The target is a fungal N-terminal domain-containing protein from Sordariales.

Target sequence: MEIAAAVIGVADVAVRTSSKLWALSAAWRDAPLDLHSLRDDLTRTERFFGEIRQSLDRISLTQPGSMCDIFMLGSDLHELIDEGSLALRRVEAIVDGFSAIKYADTKAHSDKIREMGSRRKLLWLRQSRKVARLRQELAHIKSSICRILIVQNV

Starting minibinder sequence: DVQRFYRAAARRALSLLDRPDSLSSAAEQRELARSARAFKRRVERRRRRFRRRRRSSRRDRRLVRRLRILKIAITALADDFDDRRRRR

The predicted pose of the binder on its target:
Amino acid sequence: MEIAAAVIGVADVAVRTSSKLWALSAAWRDAPLDLHSLRDDLTRTERFFGEIRQSLDRISLTQPGSMCDIFMLGSDLHELIDEGSLALRRVEAIVDGFSAIKYADTKAHSDKIREMGSRRKLLWLRQSRKVARLRQELAHIKSSICRILIVQNV
Amino acid sequence: DVQRFYRAAARRALSLLDRPDSLSSAAEQRELARSARAFKRRVERRRRRFRRRRRSSRRDRRLVRRLRILKIAITALADDFDDRRRRR
């Protein structure tokens, strides 16, 4: 039961963060390439945790007397899911910082709009090492979860 | 035999998981991603055949359910090979 709540939580954060990245990517006309790469990475991460959630739901509904295979994997899986949720929340926080930046539509302020666009790119550049680290951390977490899913019931 | 198929599929998935980045070209990563997706499809076809069998042990039915979970790992591996290619 406790791991089921963790799975639901990480899947929800992944959906929310992926959705925010798609919105930011659509609203940022000249976005850096690593924003689009991050968006695509989070789409795959959303699918990964969503499929784990779906597997848990199917076991709960169809075979209530059978122990869920995920529950048999113990605290290592739970810890990895919690780490994934934390990493995703950190990505979400970065994205929220850029989603709050408003873009003015008026032509009367085009020099100010151009300066704001350049500043936004510089602010993103300051985050780019953190983004790369978080992407690598998520990749390691997903790989570790995959190992548990493959190995512990062989 | 469900157990034999499951063990072979799990062994192959683990082998893909342990493949190091530094040993593969971009073309090799594309082939690995394509191969992993074909492997995923093969696992799903066999899972459906095993599930339809009327005489199966409780252990065999459990392993058939585990094949669905194995597909999650194989999908993630295929995506990872595409990501490795883009990082090169």
């Amino acid at each position: 039961m406790e791991i089921a709540a963790a799975v639901i939580g990480v899947a929800d954060v992944a959906v929310r963060t992926s959705s925010k990245l798609w919105a930011l990517s659509a609203a940022w006309r000249d976005a850096p390439l690593d924003l689009h790469s991050l968006r695509d990475d989070l789409t795959r991460t959303e699918r990964f945790f969503g499929e784990i959630r779906q597997s848990l739901d199917r076991i709960s509904l169809t075979q209530p007397g059978s122990m869920c295979d995920i529950f048999m994997l113990g605290s290592d899986l739970h810890e990895l899911i919690d780490e994934g949720s934390l990493a995703l929340r950190r990505v979400e926080a970065i994205v929220d910082g850029f989603s709050a930046i408003k873009y003015a539509d008026t032509k009367a302020h085009s020099d100010k709009i151009r300066e704001m666009g350049s500043r936004r790119k510089l602010l993103w550049l300051r985050q780019s090492r953190k983004v790369a680290r978080l992407r690598q951390e998520l990749a390691h977490i997903k790989s570790s979860i995959c190992r548990i899913l493959i190995v512990q019931n062989v | 035999d469900v157990q034999r198929f499951y063990r072979a599929a799990a062994r192959r998935a683990l082998s893909l998981l342990d493949r190091p980045d530094s040993l593969s070209s971009a073309a090799e990563q594309r082939e690995l991603a394509r191969s992993a997706r074909a492997f995923k499809r093969r696992v799903e076809r066999r899972r459906r055949r095993f599930r339809r069998r009327r005489r199966s042990s409780r252990r065999d039915r459990r392993l058939v359910r585990r094949l669905r979970i194995l597909k999650i790992a194989i999908t993630a591996l295929a995506d990872d090979f595409d990501d490795r290619r883009r990082r090169r």

All structures and outcomes described here were predicted by a model, and none was measured in an experiment.

## Round 1: R86Q

R86Q left predicted binding essentially unchanged. Arg86, near the end of the binder's third helix, had sat close to the target's Arg44, which carries the same charge. Neutral Gln86 made no lasting contact, and removing the possible repulsion brought no clear benefit. The starting design remained the template, the best design so far and the basis for the next mutations.

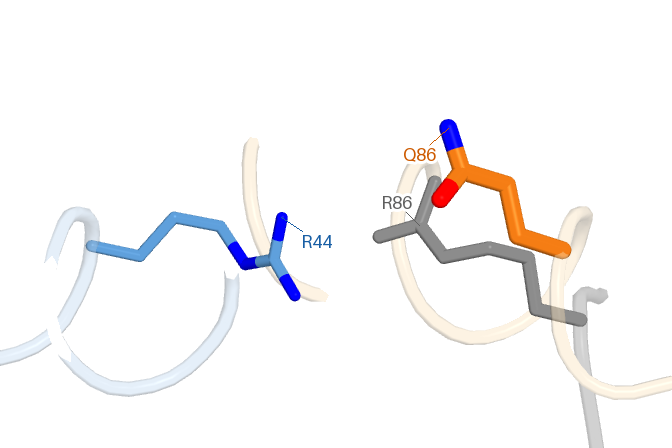
R86Q beside the target's Arg44, with the old side chain in gray, the new one in orange and target residues in blue. These views use one predicted model apiece and draw its polar contacts as dashes; some don't hold up in repeat predictions, and the text doesn't count them.

## Round 2: L14Y+A73G

L14Y+A73G caused a large predicted loss and was discarded. In the template, Leu14 in the first helix lay against the target's Arg147 and Val151, and Ala73 in the third against its Cys146 and Ile150. The variant could not be placed reliably on the target. Tyrosine may have been too bulky, or glycine may have loosened the helix and left a gap.

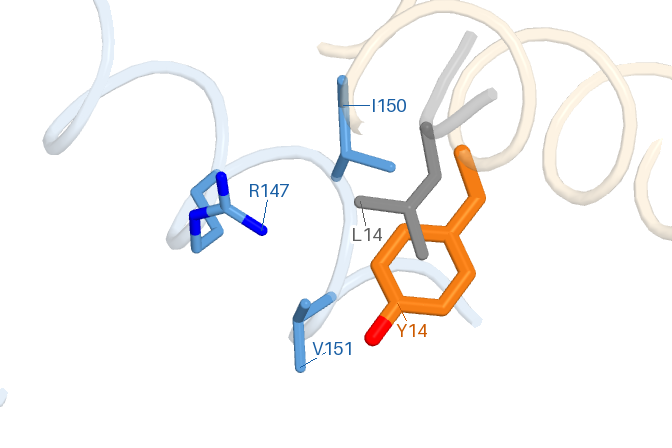
L14Y with the target's Arg147, Ile150 and Val151.

## Round 3: I72L

With I72L, the design ranked lower and was not kept. Leu72 met the same target residues as Ile72, namely Phe48, Glu51 and Ile52, while the binder's Ala13 lost its contact with the target's Ile150. Both side chains are hydrophobic and equal in size, so the different branching may have altered the fit.

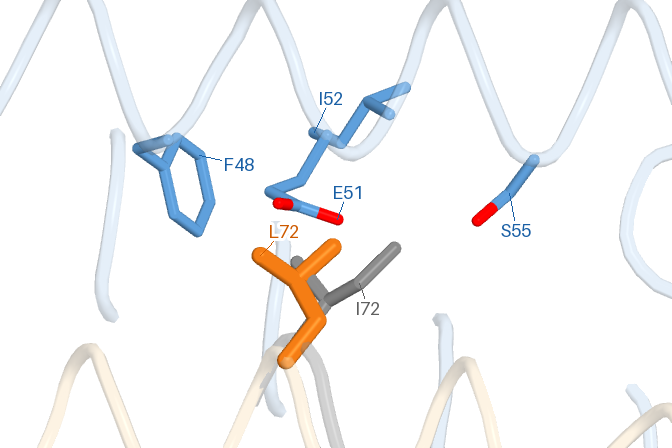
I72L with the target's Phe48, Glu51, Ile52 and Ser55.

## Round 4: A10I+R66N

A10I+R66N gave a poorer predicted binder, and the template stayed. In the first helix, Ile10 rested on the target's Ile150 and Val154, which alanine had only grazed. In the third, Asn66 still touched the target's Asn153 but lacked arginine's salt bridge to its Asp69. The binder's Leu14 also left the target's Val151. These losses may have outweighed the added hydrophobic contact.

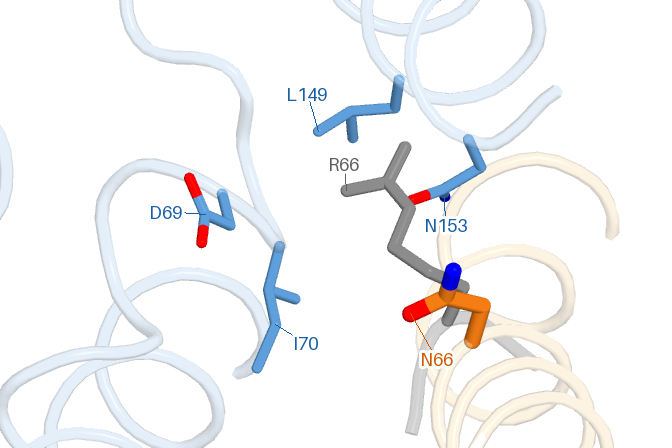
R66N with the target's Asp69, Ile70, Leu149 and Asn153.

## Round 5: R61E

R61E improved predicted binding and gave a new template. Arg61, in the third helix, had no stable partner on the target, whereas Glu61 lay against the loop residue Gln63. Elsewhere, the binder's Arg65 reached the target's Ile59, Leu17 made a backbone hydrogen bond to its Arg147, and Arg66 bonded to the backbone of its Asn153.

The binder's Ala13 lost the target's Ile150, and Asp79 its salt bridge to the target's Arg47. An acidic residue in this arginine-rich stretch may have eased repulsion within the helix and let it settle differently.

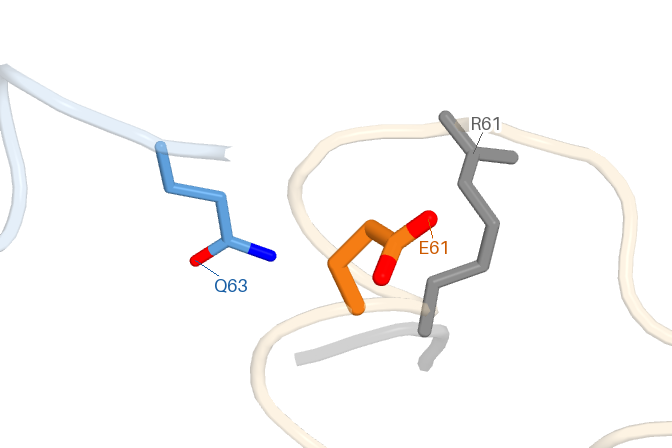
R61E with the target's Gln63, the old binder laid onto the new pose.

## Round 6: R58F+I69L

Predicted binding was reduced by R58F+I69L, so neither mutation was retained. In the third helix, Phe58 leaned on the target's Gln63, which arginine had scarcely reached, but the binder's Arg65 lost its hydrogen bond to that glutamine. Leu69 touched the target's Ile70 in place of Leu149 and Val154, suggesting that isoleucine's shape better suited that hydrophobic patch.

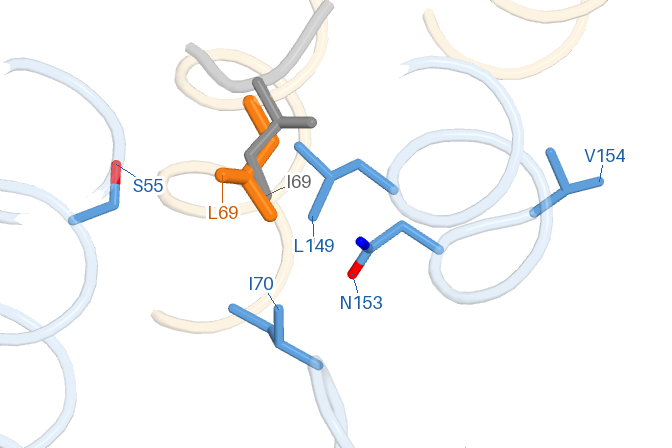
I69L with the target's Ser55, Ile70, Leu149, Asn153 and Val154.

## Round 7: A10G+R66P+D83A

A10G+R66P+D83A ranked far lower and was dropped. No dependable binding arrangement emerged. In the template, Ala10 had brushed the target's Ile150, Arg66 had bonded to its Asn153, and Asp83 had formed salt bridges with its Arg44 and Arg135. Alanine cannot make those bridges, and glycine and proline both tend to destabilize helices, so any of the mutations could have contributed.

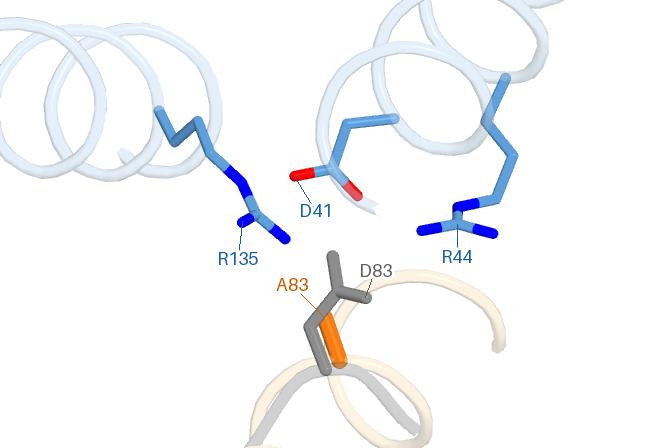
D83A with the target's Asp41, Arg44 and Arg135.

## Round 8: L17A+R58W

The L17A+R58W variant was predicted to bind much worse and was set aside. In the first helix, Leu17 had covered the target's Ser143, Cys146 and Arg147, but Ala17 kept only the backbone hydrogen bond to Arg147. Trp58 settled against the target's Gln63, while the binder's Arg65 and Arg66 lost hydrogen bonds. The missing leucine side chain is a plausible cause, though tryptophan may share the blame.

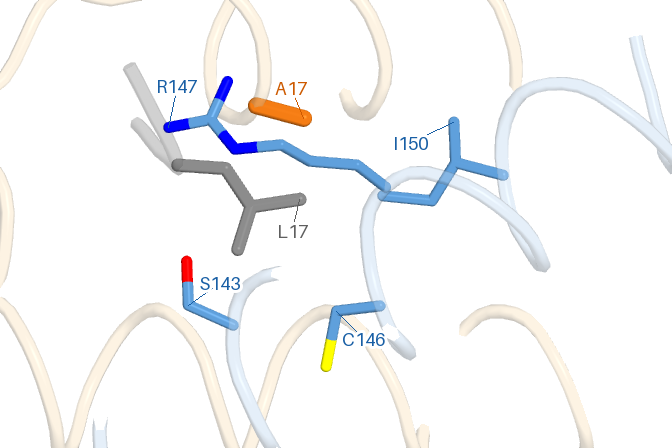
L17A with the target's Ser143, Cys146, Arg147 and Ile150.

## Round 9: Y6M+R58S

Y6M+R58S ranked about level with the template, which was kept. Met6, in the first helix, gave up tyrosine's hydrogen bond to the target's Asn153, and Ser58 was as marginal a neighbor of the target's Gln63 as arginine had been. New contacts from the binder's Arg7 and Ala10 to the target's Val154 may have compensated. Neither original side chain appeared essential.

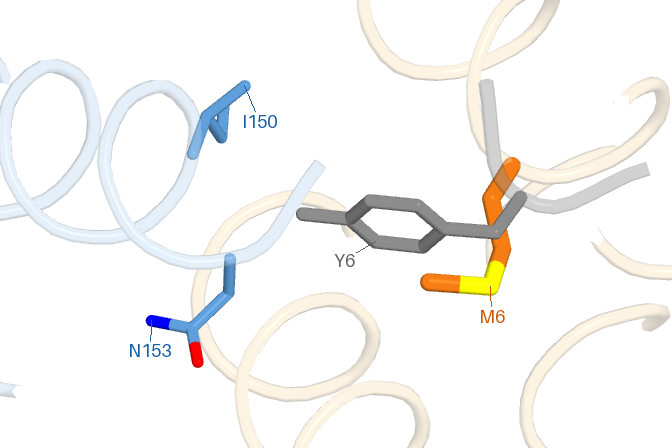
Y6M with the target's Ile150 and Asn153.

## Round 10: A13F+R68S+A73I

A steep predicted loss followed A13F+R68S+A73I, leaving the template in place. The complex was too uncertain to show new contacts. The binder's Ala13 had just reached the target's Ile150, and Ala73 had sat against its Cys146, so larger side chains may have crowded the interface. Ser68 removed a positive charge beside the target's Arg58, but also the long side chain that had rested on it.

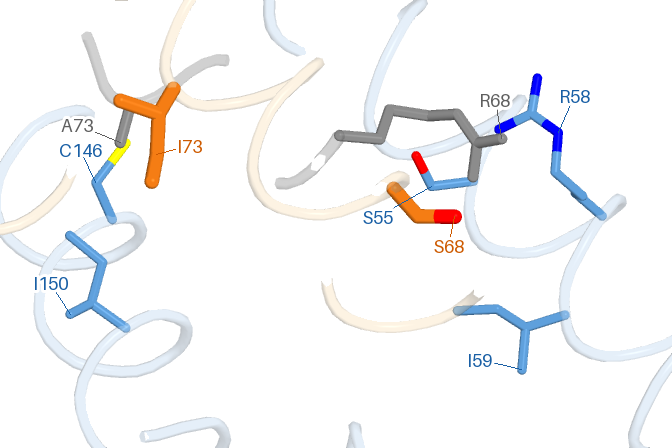
A73I and R68S with the target's Ser55, Arg58, Ile59, Cys146 and Ile150.

## Round 11: L17E

L17E sharply reduced predicted binding and was rejected. Glu17 formed a salt bridge with the target's Arg147 and a hydrogen bond to its Ser143, but no longer covered Cys146. Nearby, the binder's Leu14 came away from the target's Arg147 and Val151. This single mutation suggests that the site needs hydrophobic coverage, and that new polar bonds did not repay the cost of placing a charge there.

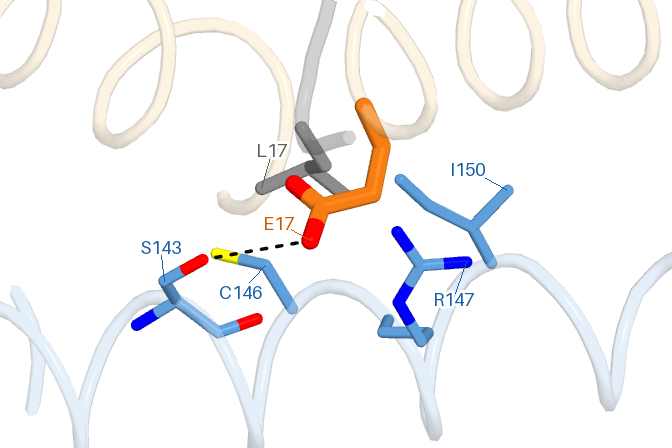
L17E with the target's Ser143, Cys146, Arg147 and Ile150.

## Round 12: R68L+I72K+D83R

R68L+I72K+D83R was a much poorer predicted binder and went no further. Its position on the target was unresolved, so only the old contacts offer clues. Leu68 replaced the arginine beside the target's Arg58, and Lys72 put a charge where isoleucine had met its Phe48 and Glu51. Arg83 reversed the charge that had paired with the target's Arg44 and Arg135, probably turning attraction into repulsion.

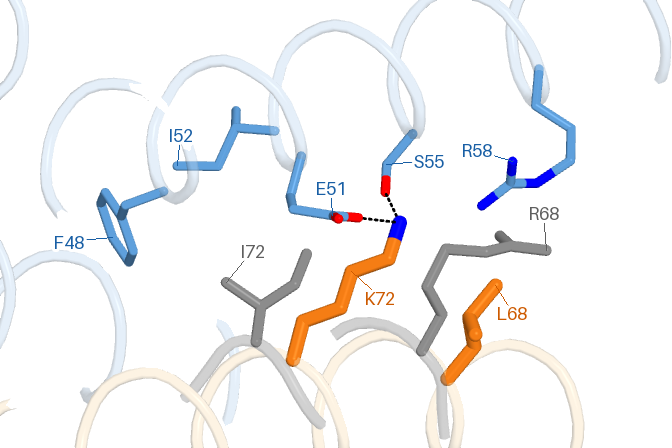
I72K and R68L with the target's Phe48, Glu51, Ile52, Ser55 and Arg58.

## Round 13: Y6L+L17F

Y6L+L17F ranked well below the template and was discarded. Leu6 lost tyrosine's hydrogen bond to the target's Asn153. Phe17 still covered the target's Ser143 and Cys146, but touched Ile150 instead of Arg147 and lacked the backbone hydrogen bond. Since Tyr6 had been replaced without a net loss in round 9, the aromatic ring at position 17 is the likelier cause.

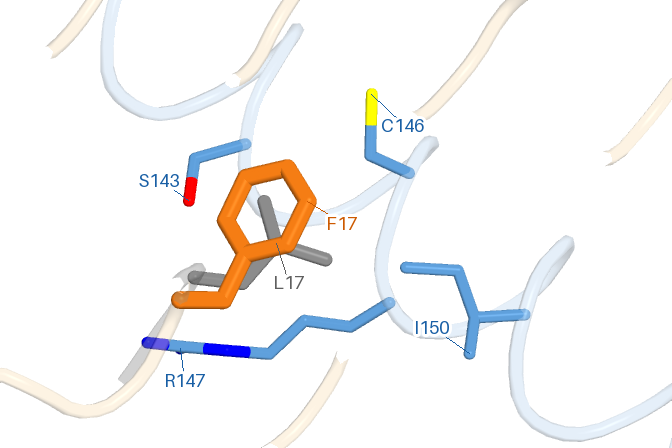
L17F with the target's Ser143, Cys146, Arg147 and Ile150.

## Round 14: E61V+A76L

E61V+A76L was predicted to bind far worse, and the template was retained. Val61 hardly reached the target's Gln63, and the binder's Arg65 lost its hydrogen bond there. Further along the third helix, Leu76 extended alanine's contact with the target's Phe48 to Lys142 and Cys146. Losing the helpful glutamate may have been costly, or leucine may have been too large for the space.

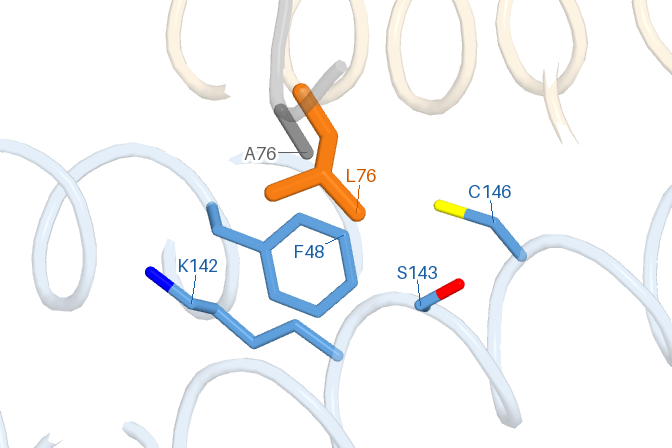
A76L with the target's Phe48, Lys142, Ser143 and Cys146.

## Round 15: R65N+A76V

R65N+A76V produced a predicted gain and became the template. Asn65 kept arginine's contacts with the target's Ile59 and Gln63, let go of Val154 and added a hydrogen bond to Thr62. Val76 reached the target's Phe48, Lys142 and Cys146, as leucine had, but with a more compact side chain and with Glu61 still in the binder. Valine may have filled the space without crowding it, although either mutation could account for the gain.

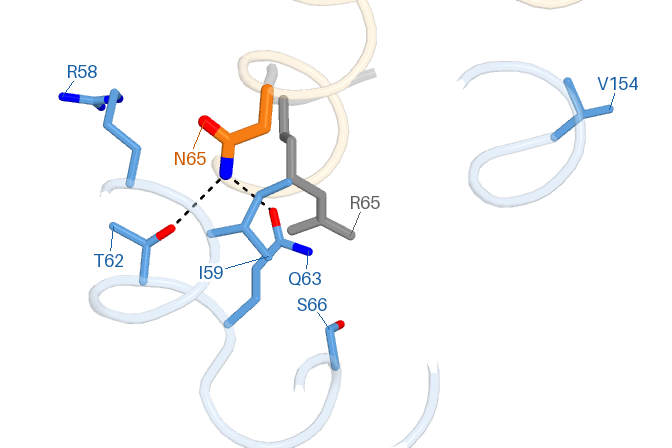
R65N with the target's Arg58, Ile59, Thr62, Gln63, Ser66 and Val154.

## Round 16: R19L+R66N

The design carrying R19L+R66N ranked lower and was not adopted. Binder position 19, in a loop, made no persistent target contact with either side chain. Asn66 stayed against the target's Asn153 but lost the hydrogen bond to its backbone, and Asn65 lost its bonds to the target's Thr62 and Gln63. Together with round 4, this suggests that arginine's reach or charge was useful at position 66.

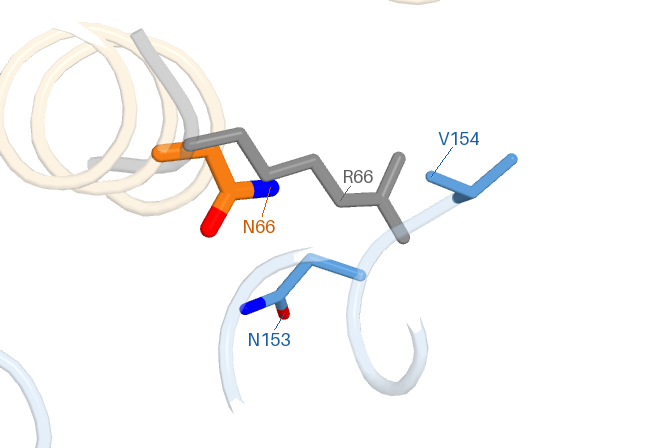
R66N with the target's Asn153 and Val154.

## Round 17: R51E+V64I+I72M

R51E+V64I+I72M was a better predicted binder and took over as the template. Glu51, in the binder's second helix, removed a positive charge from near the target's Arg58 without forming a stable contact. Ile64, like valine, stayed off the target. Met72 lay on the target's Phe48, Glu51 and Ile52, just as isoleucine had, while the binder's Asn65 lost its hydrogen bonds to the target's Thr62 and Gln63.

The contacts do not readily explain the gain. Reduced repulsion or a closer fit by flexible methionine are both possible.

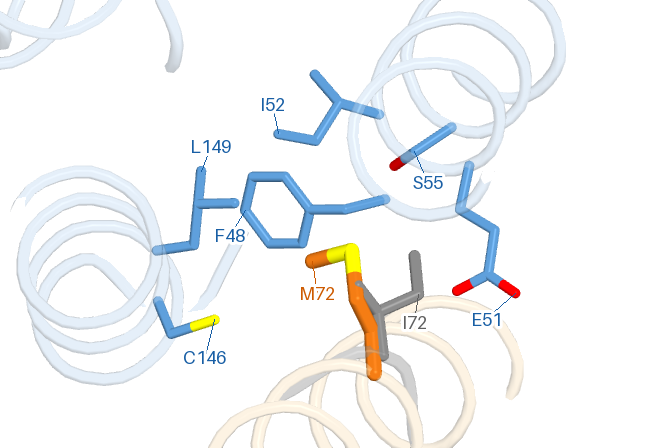
I72M with the target's Phe48, Glu51, Ile52, Ser55, Cys146 and Leu149.

## Round 18: D82E

Predicted binding was about the same with D82E, so the template stood. Neither acidic side chain at this third-helix position held a contact with the target. The binder's Arg66 gained a hydrogen bond to the target's Asn153, with no evident benefit.

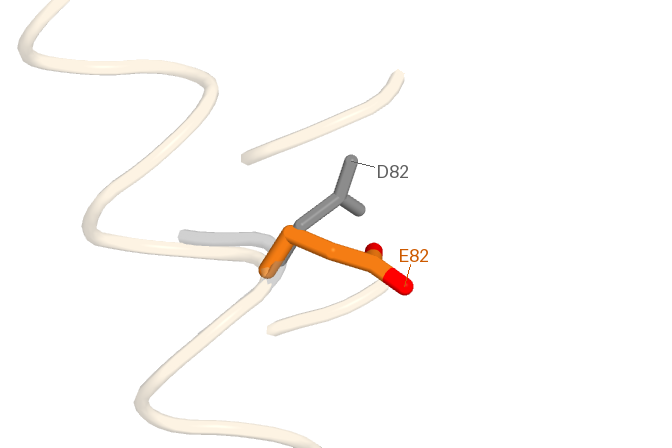
D82E, with no target residue close enough to be drawn.

## What the predictions favor

The best design came from round 17 and carried R51E+R61E+V64I+R65N+I72M+A76V. It ranked far higher than the starting design, and its interface was modelled with confidence.

Final sequence: DVQRFYRAAARRALSLLDRPDSLSSAAEQRELARSARAFKRRVERRRRRFERRRRSSRRDERLINRLRILKMAITVLADDFDDRRRRR

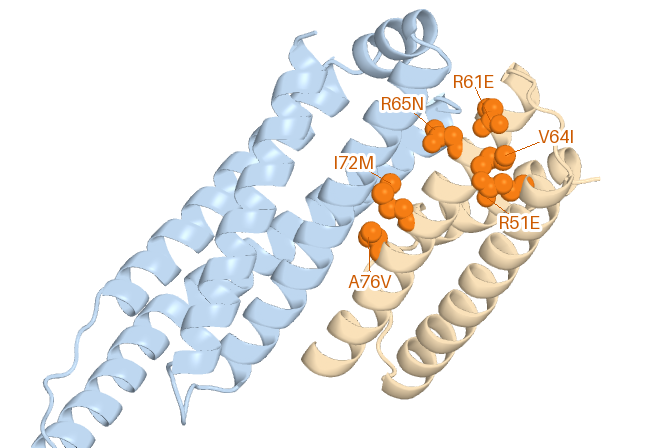
The final complex, with the target in pale blue, the binder in pale orange and the side chains that differ from the start as orange spheres.

The predictions favored a hydrophobic center supplied by the binder's first and third helices. Leu14 and Leu17 covered the target's surface from Ser143 to Val151, and every variant that replaced either ranked far lower. Ile69, Leu70 and a small Ala73 met the target's Leu149, Ile150 and Cys146, respectively. Met72 and Val76 flanked the target's Phe48, though neither was tested alone.

Around that center, the favored residues were polar: Glu61 near the target's Gln63, Asn65 by its Ile59, Arg66 at its Asn153, Asp18 facing its Arg147, and Asp79 and Asp83 facing its Arg44. Binder positions 6, 82 and 86 tolerated the changes tried.

The predictions argued against a charged, very small or aromatic side chain at binder position 17, and against leucine at 72. Less directly, they discouraged bulk at 73, glycine or proline in the contact helices, and losing Arg66 or Asp83. A new salt bridge or broader contact was not by itself a sign of better predicted binding.